Biochemist: What surface does this antibody Fv cover on its target, a HicB-like antitoxin domain protein from the Terrabacteria group?

The target sequence: MKYAVVYERTPNNYCAYAPDLPGCISTGKTWDDVREMIQEAITFHLEDMAENGEPVLLPRMSVGDAMAYHVESLSQAGEDIPDLETTFGTVEVEVATATSTAAPA

The starting Fv: VH: EVQLVESGGGLVQPGGSLRLSCAASGFTFRRYSIHWVRQAPGKGLEWVASINGLDGSTSYADSVKGRFTISADTSKNTAYLQMNSLRAEDTAVYYCAREAFPVGSGSSTGSGMAYWGQGTLVTVSS VL: DIQMTQSPSSLSASVGDRVTITCRASQSVSLFLAWYQQKPGKAPKLLIYSANTLQSGVPSRFSGSRSGTDFTLTISSLQPEDFATYYCQQGLIGYTFGQGTKVEIK

Structure prediction before any mutation:
């Protein structure tokens, strides 16, 4: 499965989030670090959903959809949003990452 | 269900030491960050320390750096806060909290703390 | 350190009122902003994560928004159970809570 990811450079670090997985975020000291860490976070997010018996949220957004999502999230209050250097990409994760029996939570 | 239970609070003299424990259950410990957050009587919330369950990386508020140490025993699903050189201003209810969602390695970040214990009182008084 | 400046420090309101609470970050925190409710003698309860996403089980009268480094928690129609203290919290670089806003019955 390929999830779209939004990457931002902050004054202190790099951060990333996956729009299809609410709350799935990571930070890192370099671009390479944050790319690795968001992949780990997505994997863990999906494993946690599976272990809790929750429906796994499948990727629905393209990179273009994630760009639109990001721009909209900055302007929801209808005002000037500070520029951060932003990059978009995808992260591929294995579907069969669950390690537990699928039991209801 | 996700549960966090703090223990180890009590009365201690200034300059003393105390170790708090946070026993966790109902989730895969290594996927989440665990936080200590304190609240002095009648005051607001203050973040103290965090530990990443995956790689054991830690972060601290400036007010406790060098005096407090957060650690975890992943085999016991337990986080600890070792508090040394205690001061009167460290008097507070200490909460253990878990990050709402999984985070990656080396992260001292989060989108919110969704699960909280009931707190343990630490009183530093002569 | 990132400072979070919350306003007002307290307010009085009546049931049914629209209430807004503002939190300003000293620098960009991206979407790494949460809102909490706390009642006396209880642990904080997460209301909003990622600036504008409602936590499961939280009533839809609560909402969060972002305008640059300014964040707003809104209660569209205040209910009796909403009288509490509210905190914002950034989670991008370590964690910093705002000072809190006490919402009291008028």
């Amino acid at each position: 499965m390929k999830y779209a990811v939004v990457y931002e450079r902050t004054p202190n670090n790099y951060c990333a989030y996956a729009p299809d997985l609410p709350g799935c975020i990571s930070t890192g000291k370099t671009w390479d670090d944050v790319r690795e860490m968001i992949q780990e976070a997505i994997t863990f997010h999906l494993e946690d959903m599976a272990e809790n018996g929750e429906p796994v949220l499948l990727p629905r957004m393209s990179v273009g959809d994630a760009m639109a999502y990001h721009v909209e999230s900055l302007s929801q209050a209808g005002e000037d949003i500070p520029d951060l250097e932003t990059t978009f990409g995808t992260v591929e994760v294995e579907v069969a990452t669950a390690t537990s029996t699928a039991a209801p939570a | 269900e996700v549960q966090l239970v703090e223990s180890g609070g009590g009365l201690v003299q200034p300059g003393g030491s105390l170790r708090l424990s946070c026993a966790a259950s109902g989730f895969t410990f290594r996927r989440y960050s665990i936080h200590w957050v304190r609240q002095a009587p009648g005051k607001g919330l203050e973040w103290v320390a965090s530990i990443n369950g995956l790689d054991g990386s830690t972060s601290y508020a400036d007010s406790v750096k060098g005096r407090f140490t957060i650690s975890a025993d992943t085999s016991k699903n337990t986080a600890y806060l070792q508090m040394n050189s205690l001061r009167a201003e460290d008097t507070a209810v200490y909460y253990c909290a878990r990050e709402a969602f999984p985070v990656g390695s080396g992260s001292s970040t989060g989108s919110g703390m969704a699960y909280w214990g009931q707190g343990t009182l630490v009183t530093v008084s002569s | 350190d990132i400072q979070m400046t919350q306003s007002p420090s307290s307010l009085s309101a009546s049931v049914g009122d629209r209430v807004t609470i503002t939190c300003r970050a000293s620098q960009s925190v991206s979407l790494f902003l949460a809102w909490y409710q706390q009642k006396p003698g209880k642990a904080p309860k997460l209301l909003i994560y990622s600036a504008n996403t409602l936590q499961s089980g939280v009533p839809s009268r609560f909402s969060g928004s972002r305008s640059g480094t300014d964040f707003t928690l809104t209660i569209s129609s205040l209910q009796p159970e909403d009288f509490a203290t509210y905190y914002c919290q950034q989670g991008l670089i370590g964690y910093t809570f705002g000072q809190g806003t006490k919402v009291e019955i008028k």

Structural biologist: The heavy chain lies over an acidic helix, where target Glu40, Glu47, Asp48 and Glu51 surround Phe44 and His45. The light chain covers neighboring strands and loops, including target Thr10, Cys15, Pro22 and Ile25. Numbering is sequential along each chain, without an antibody scheme. All structures and binding changes here are computed rather than measured, reflecting how a structure prediction model rates each variant's interface.

Biochemist: What does light-chain T53V do?

Structural biologist: Light-chain Thr53, in CDR-L2, has no consistent contact with the target. The calculation rates the candidate about level with the start, which remains the running best. Valine does rest against target Pro22, but heavy-chain contacts with target His45, Asp48 and Glu51 drop away, perhaps offsetting that gain.

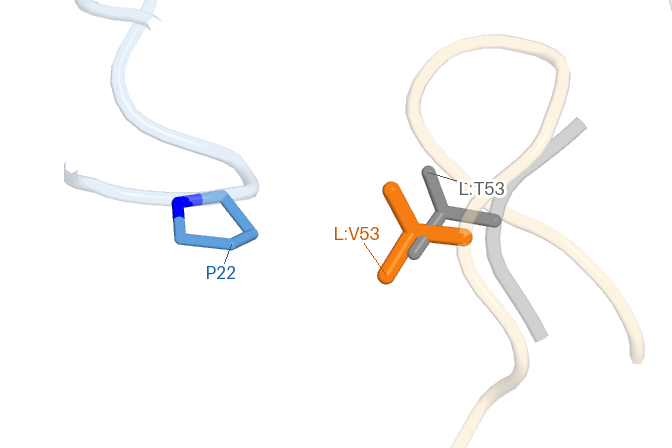
Light-chain T53V beside target Pro22, with the old side chain gray, the new one orange and the target blue. These views use one predicted model apiece and draw its polar contacts as dashes; the text counts only contacts that most of the models share.

Biochemist: What about heavy-chain G104T/T109A?

Structural biologist: Both sit in CDR-H3. Gly104 only grazes target Ser26, Met37, Glu40 and Ala41, while Thr109 rests on target Thr27. The pair is expected to enhance affinity and becomes the running best. The new threonine settles against target Glu40 and Ala41, the alanine largely releases target Thr27, and light-chain Arg66 gains a salt bridge to target Glu8. Filling space beside the helix may explain it, though neither mutation is tested alone.

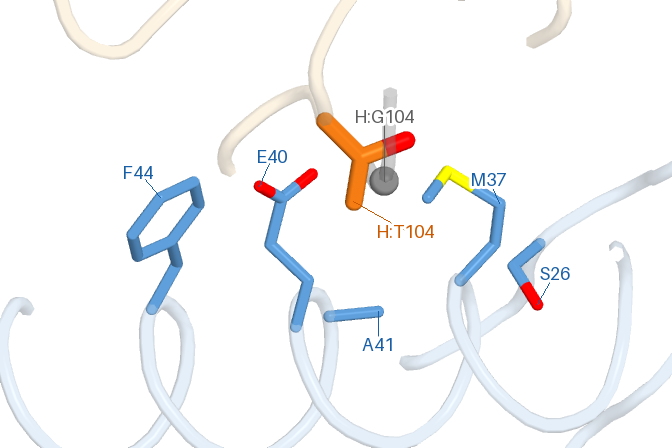
Heavy-chain G104T among target Ser26, Met37, Glu40, Ala41 and Phe44.

Biochemist: How does heavy-chain F101H fare?

Structural biologist: This CDR-H3 phenylalanine lies against target Gly23 and His45. Predicted affinity is essentially unchanged, so it stays. Histidine touches the same residues, suggesting that a smaller, more polar ring can cover this spot too.

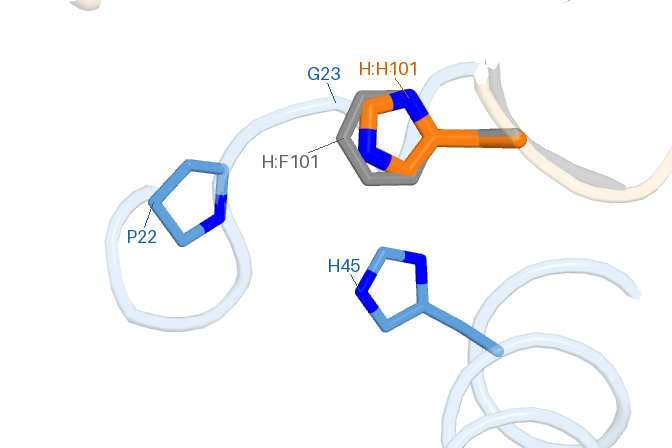
Heavy-chain F101H with target Pro22, Gly23 and His45.

Biochemist: And heavy-chain P102L together with light-chain Y49W?

Structural biologist: Heavy-chain Pro102, in CDR-H3, sits against target Phe44 and Asp48, and light-chain Tyr49, a framework residue, covers target Pro22 and Gly23. This candidate is strongly disfavored by the calculation. The model cannot place it reliably, so its contacts are unknown. Both replacements are larger and might crowd the interface, but the pair doesn't separate their effects.

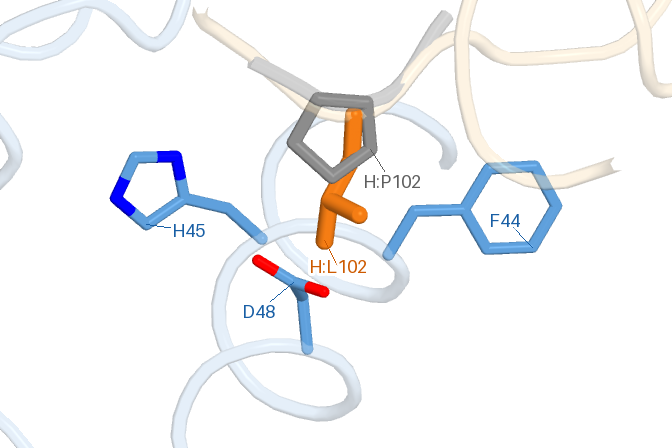
Heavy-chain P102L laid onto the earlier design's pose, near target Phe44, His45 and Asp48.

Biochemist: What happens next door, with heavy-chain V103A?

Structural biologist: The valine only brushes target Phe44. The calculation is indifferent to the mutation, which isn't kept. Alanine makes the same glancing contact, so the valine's extra methyl groups probably contribute little.

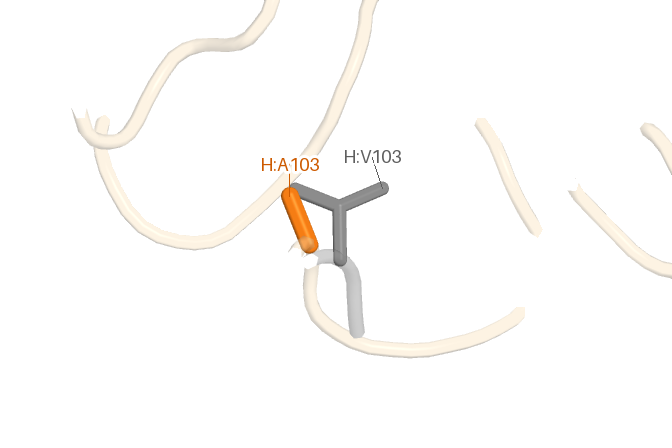
Heavy-chain V103A, with no target residue near enough to draw.

Biochemist: Suppose heavy-chain S111T is paired with light-chain L92I.

Structural biologist: Heavy-chain Ser111, in CDR-H3, touches target Ile25, and light-chain Leu92, in CDR-L3, lies on target Thr10 and Cys15. Affinity is expected to stay about the same, and the running best stands. Both replacements preserve those contacts, as is reasonable for conservative swaps. Isoleucine also reaches target Asn13, with no evident benefit.

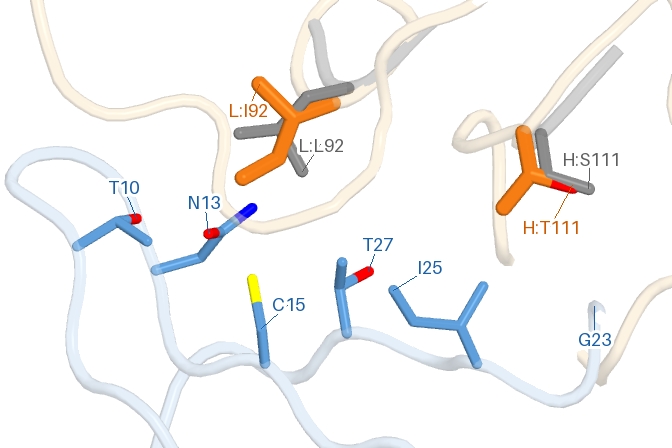
Light-chain L92I and heavy-chain S111T with target Thr10, Asn13, Cys15 and Ile25.

Biochemist: What comes of light-chain S50R?

Structural biologist: This CDR-L2 serine makes faint contact with target Gly23 and Ile25. Arginine is expected to reduce affinity sharply, and no dependable binding arrangement emerges. A long, charged side chain may not fit so near the target loop, but there are no contacts to confirm that.

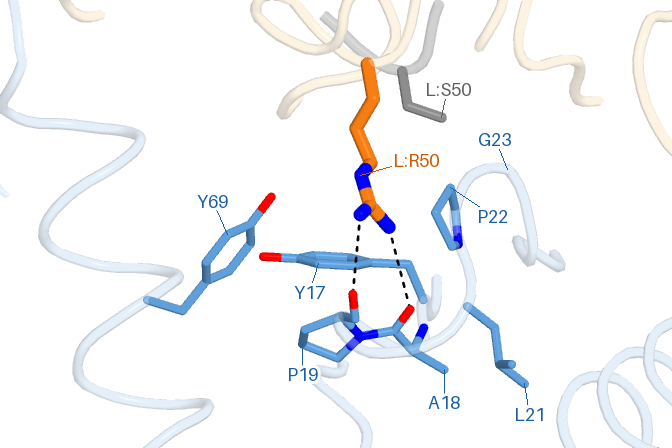
Light-chain S50R near target Tyr17, Pro22, Gly23 and Tyr69.

Biochemist: And heavy-chain T104W?

Structural biologist: The threonine carried in the running best nestles against target Glu40 and Ala41. The calculation heavily disfavors tryptophan and yields no trustworthy placement of the Fv. My inference is that the indole needs more room than the helix leaves.

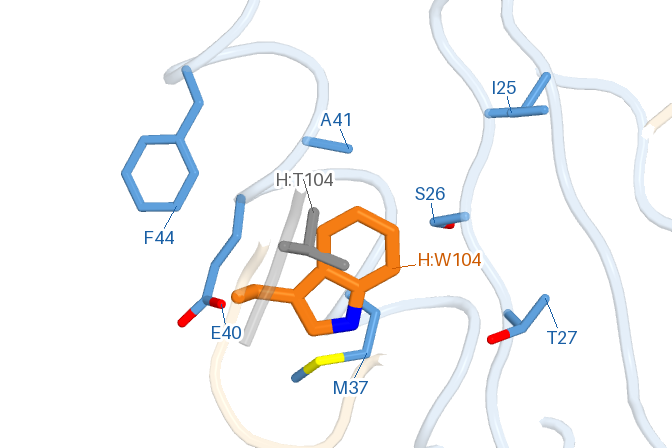
Heavy-chain T104W with target Ser26, Met37, Glu40, Ala41 and Phe44.

Biochemist: What does heavy-chain S105I do?

Structural biologist: Ser105, in CDR-H3, hydrogen-bonds to target Glu40, through both a backbone and a side-chain interaction. The mutation is expected to reduce affinity. Isoleucine loses these bonds and merely skims target Met37, although heavy-chain Thr104 now reaches target Phe44. A hydrocarbon side chain cannot donate a hydrogen bond to a carboxylate, which probably accounts for the loss.

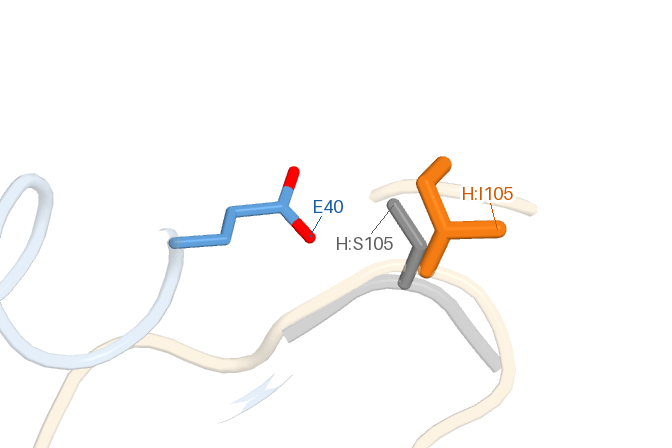
Heavy-chain S105I beside target Glu40.

Biochemist: How about heavy-chain P102E?

Structural biologist: The proline rests on target Phe44 and Asp48. Glutamate is disfavored by a wide margin in the calculation. It still touches both, but brings negative charge close to target Glu47, Asp48 and Glu51. Heavy-chain Arg31 loses its salt bridge to target Glu47, and heavy-chain Ser105 its bonds to target Glu40. Repulsion probably contributes, and so may removing proline's restraint on the loop.

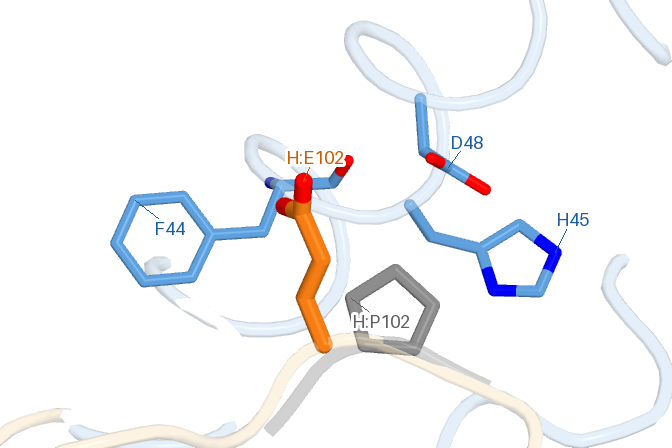
Heavy-chain P102E facing target Phe44, His45 and Asp48.

Biochemist: What is predicted for heavy-chain G110R/S111D?

Structural biologist: In this stretch of CDR-H3, Gly110 just reaches target Ile25 and Ser111 leans on it. The candidate is disfavored by the calculation. Both new residues contact target Ile25, and the arginine hydrogen-bonds to its backbone. Elsewhere, though, heavy-chain Ser105 loses a bond to target Glu40, light-chain Arg66 loses its salt bridge to target Glu8, and light-chain Asp70 approaches the similarly charged target Glu79. Those costs seem to outweigh the local gain.

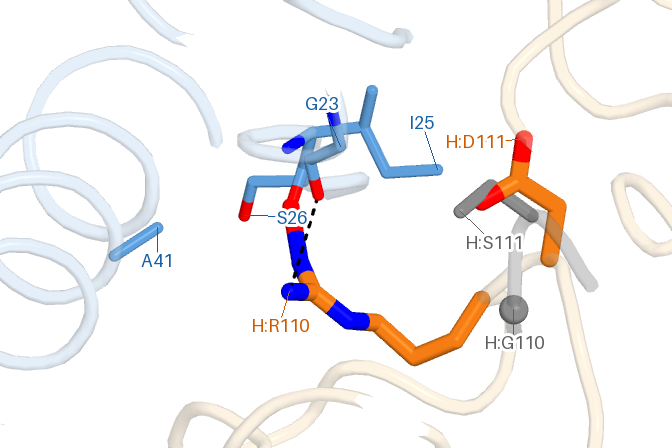
Heavy-chain G110R/S111D with target Gly23, Ile25, Ser26 and Ala41.

Biochemist: And heavy-chain R31Y with light-chain Y49L?

Structural biologist: Heavy-chain Arg31, in CDR-H1, forms salt bridges with target Glu47 and Glu51, while light-chain Tyr49 covers target Pro22 and Gly23. Together the mutations are expected to reduce affinity greatly. The new tyrosine scarcely reaches target Glu47, and the leucine hardly meets the target loop. Losing either the charge pairing or the flat aromatic surface could be responsible, and both may matter.

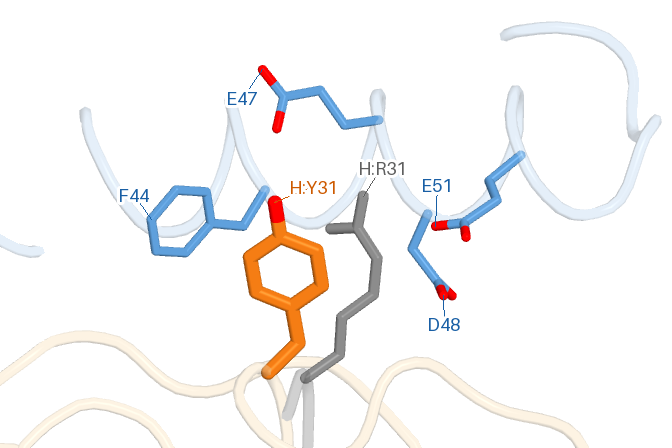
Heavy-chain R31Y near target Phe44, Glu47, Asp48 and Glu51.

Biochemist: Where does heavy-chain T104H/S105N land?

Structural biologist: The threonine contacts target Glu40 and Ala41, and the serine hydrogen-bonds to that glutamate. The calculation disfavors the pair. Histidine keeps the threonine's contacts, adds target Met37 and Phe44, and bonds to target Ser26, but asparagine retains only the backbone bond with target Glu40. The missing bond or the histidine's bulk may be the cost; touching more residues is no guarantee of a better prediction.

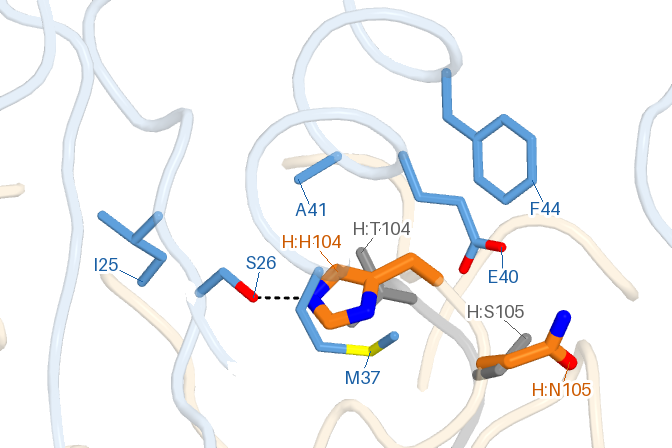
Heavy-chain T104H/S105N among target Ser26, Met37, Glu40, Ala41 and Phe44.

Biochemist: What about heavy-chain S105H?

Structural biologist: Again the serine starts with its hydrogen bonds to target Glu40. This mutation is favored by the calculation and joins heavy-chain G104T/T109A in the running best. Histidine preserves the backbone and side-chain bonds and also lays its ring against the glutamate. That combination, which neither isoleucine nor asparagine achieves, is the likely advantage.

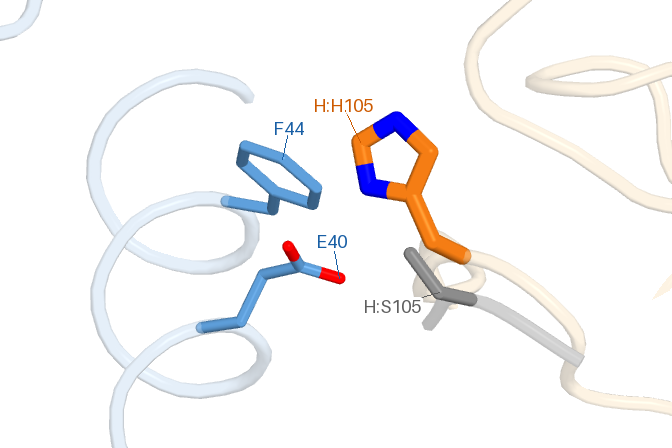
Heavy-chain S105H with target Glu40 and Phe44.

Biochemist: What does heavy-chain P102L do on its own?

Structural biologist: The proline still lies on target Phe44 and Asp48. Leucine is expected to reduce affinity substantially, so proline stays. Leucine meets the same residues, while contacts elsewhere slip, including the bond from heavy-chain Thr28 to target Glu51. Local contacts don't explain so large a drop. Since both leucine and glutamate fare badly, I suspect proline's ring holds CDR-H3 in a suitable shape.

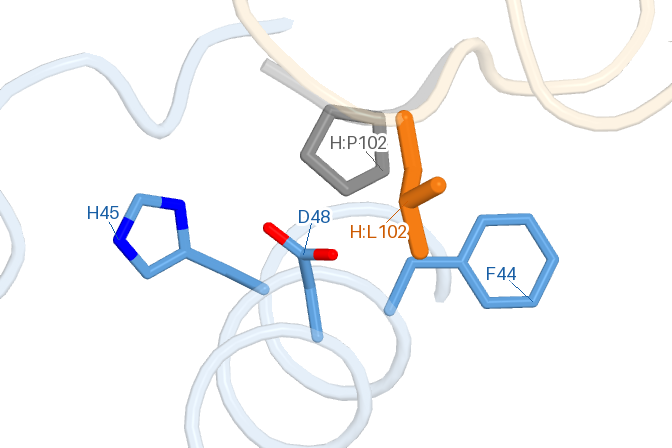
Heavy-chain P102L against target Phe44, His45 and Asp48.

Biochemist: And light-chain L92N?

Structural biologist: The leucine lies across target Thr10 and Cys15. Asparagine is expected to enhance affinity and enters the running best. It gives up that packing for a hydrogen bond to target Asn13, while light-chain Leu31 gains contact with target Ile25. Isoleucine reaches the same target asparagine without apparent benefit in its paired candidate, so a polar partner probably suits this spot better.

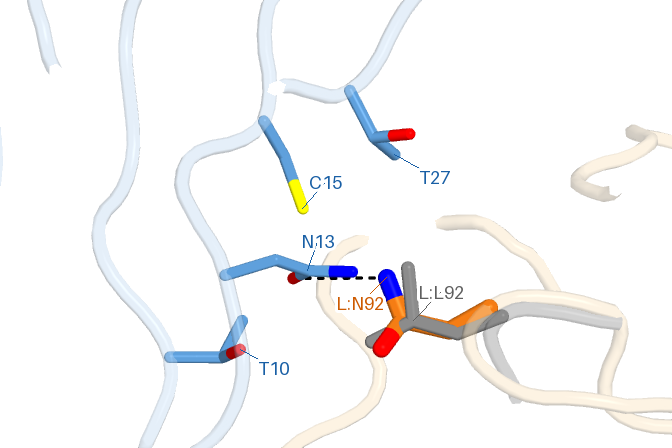
Light-chain L92N with target Thr10, Asn13, Cys15 and Thr27.

Biochemist: How does heavy-chain T28R/T104K fare?

Structural biologist: Thr28, in CDR-H1, hydrogen-bonds to target Glu51, and heavy-chain Thr104 sits against target Glu40 and Ala41. The calculation strongly disfavors this candidate. Arginine forms a salt bridge with target Glu51, and lysine bonds to the backbone of target Ile25 but leaves target Glu40. Heavy-chain Arg31 also stops packing against target Glu47 and Asp48. The long side chains may disturb the existing fit despite their complementary charge, though neither can be singled out.

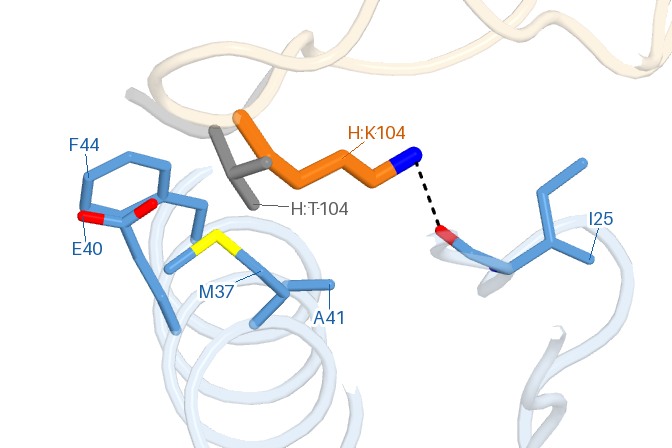
Heavy-chain T104K among target Ile25, Met37, Glu40, Ala41 and Phe44.

Biochemist: Which design comes out best overall?

Structural biologist: The one carrying heavy-chain G104T/S105H/T109A and light-chain L92N. The calculation favors it greatly over the start, and its interface is predicted with confidence.

Its sequence: VH: EVQLVESGGGLVQPGGSLRLSCAASGFTFRRYSIHWVRQAPGKGLEWVASINGLDGSTSYADSVKGRFTISADTSKNTAYLQMNSLRAEDTAVYYCAREAFPVTHGSSAGSGMAYWGQGTLVTVSS VL: DIQMTQSPSSLSASVGDRVTITCRASQSVSLFLAWYQQKPGKAPKLLIYSANTLQSGVPSRFSGSRSGTDFTLTISSLQPEDFATYYCQQGNIGYTFGQGTKVEIK

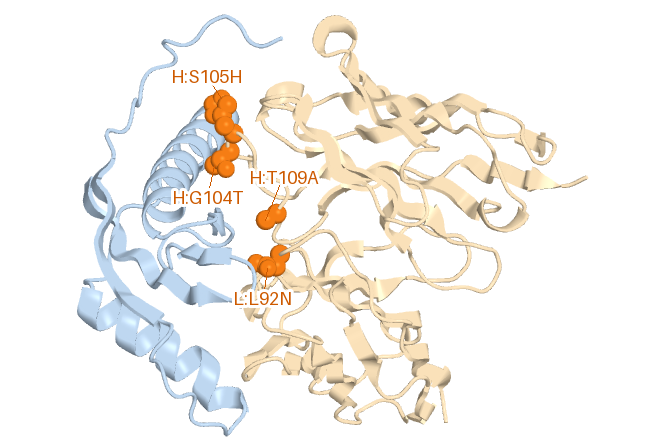
The whole final complex, with the target pale blue, the binder pale orange and side chains that differ from the start as orange spheres.

Biochemist: So what does this target want from a binder?

Structural biologist: Along the acidic helix, the predictions favor heavy-chain Arg31 pairing with target Glu47 and Glu51, and heavy-chain Pro102 against target Phe44 and Asp48. They favor a compact residue such as threonine at heavy-chain 104, followed by a histidine that both hydrogen-bonds to and rests on target Glu40. Over target Pro22 and Gly23, the favored design keeps rings at heavy-chain 101 and light-chain 49. On the strands, it keeps hydrophobic light-chain Leu31 and Phe32 around target Ile25, with polar partners nearby: light-chain Asn92 for target Asn13 and light-chain Arg66 for target Glu8.

The predictions argue against replacing heavy-chain Pro102, putting bulky side chains at heavy-chain 104 or arginine at light-chain 50, and giving up hydrogen bonds to target Glu40. Acidic as this surface is, every candidate adding arginine or lysine is disfavored, so fit appears to matter more than extra positive charge.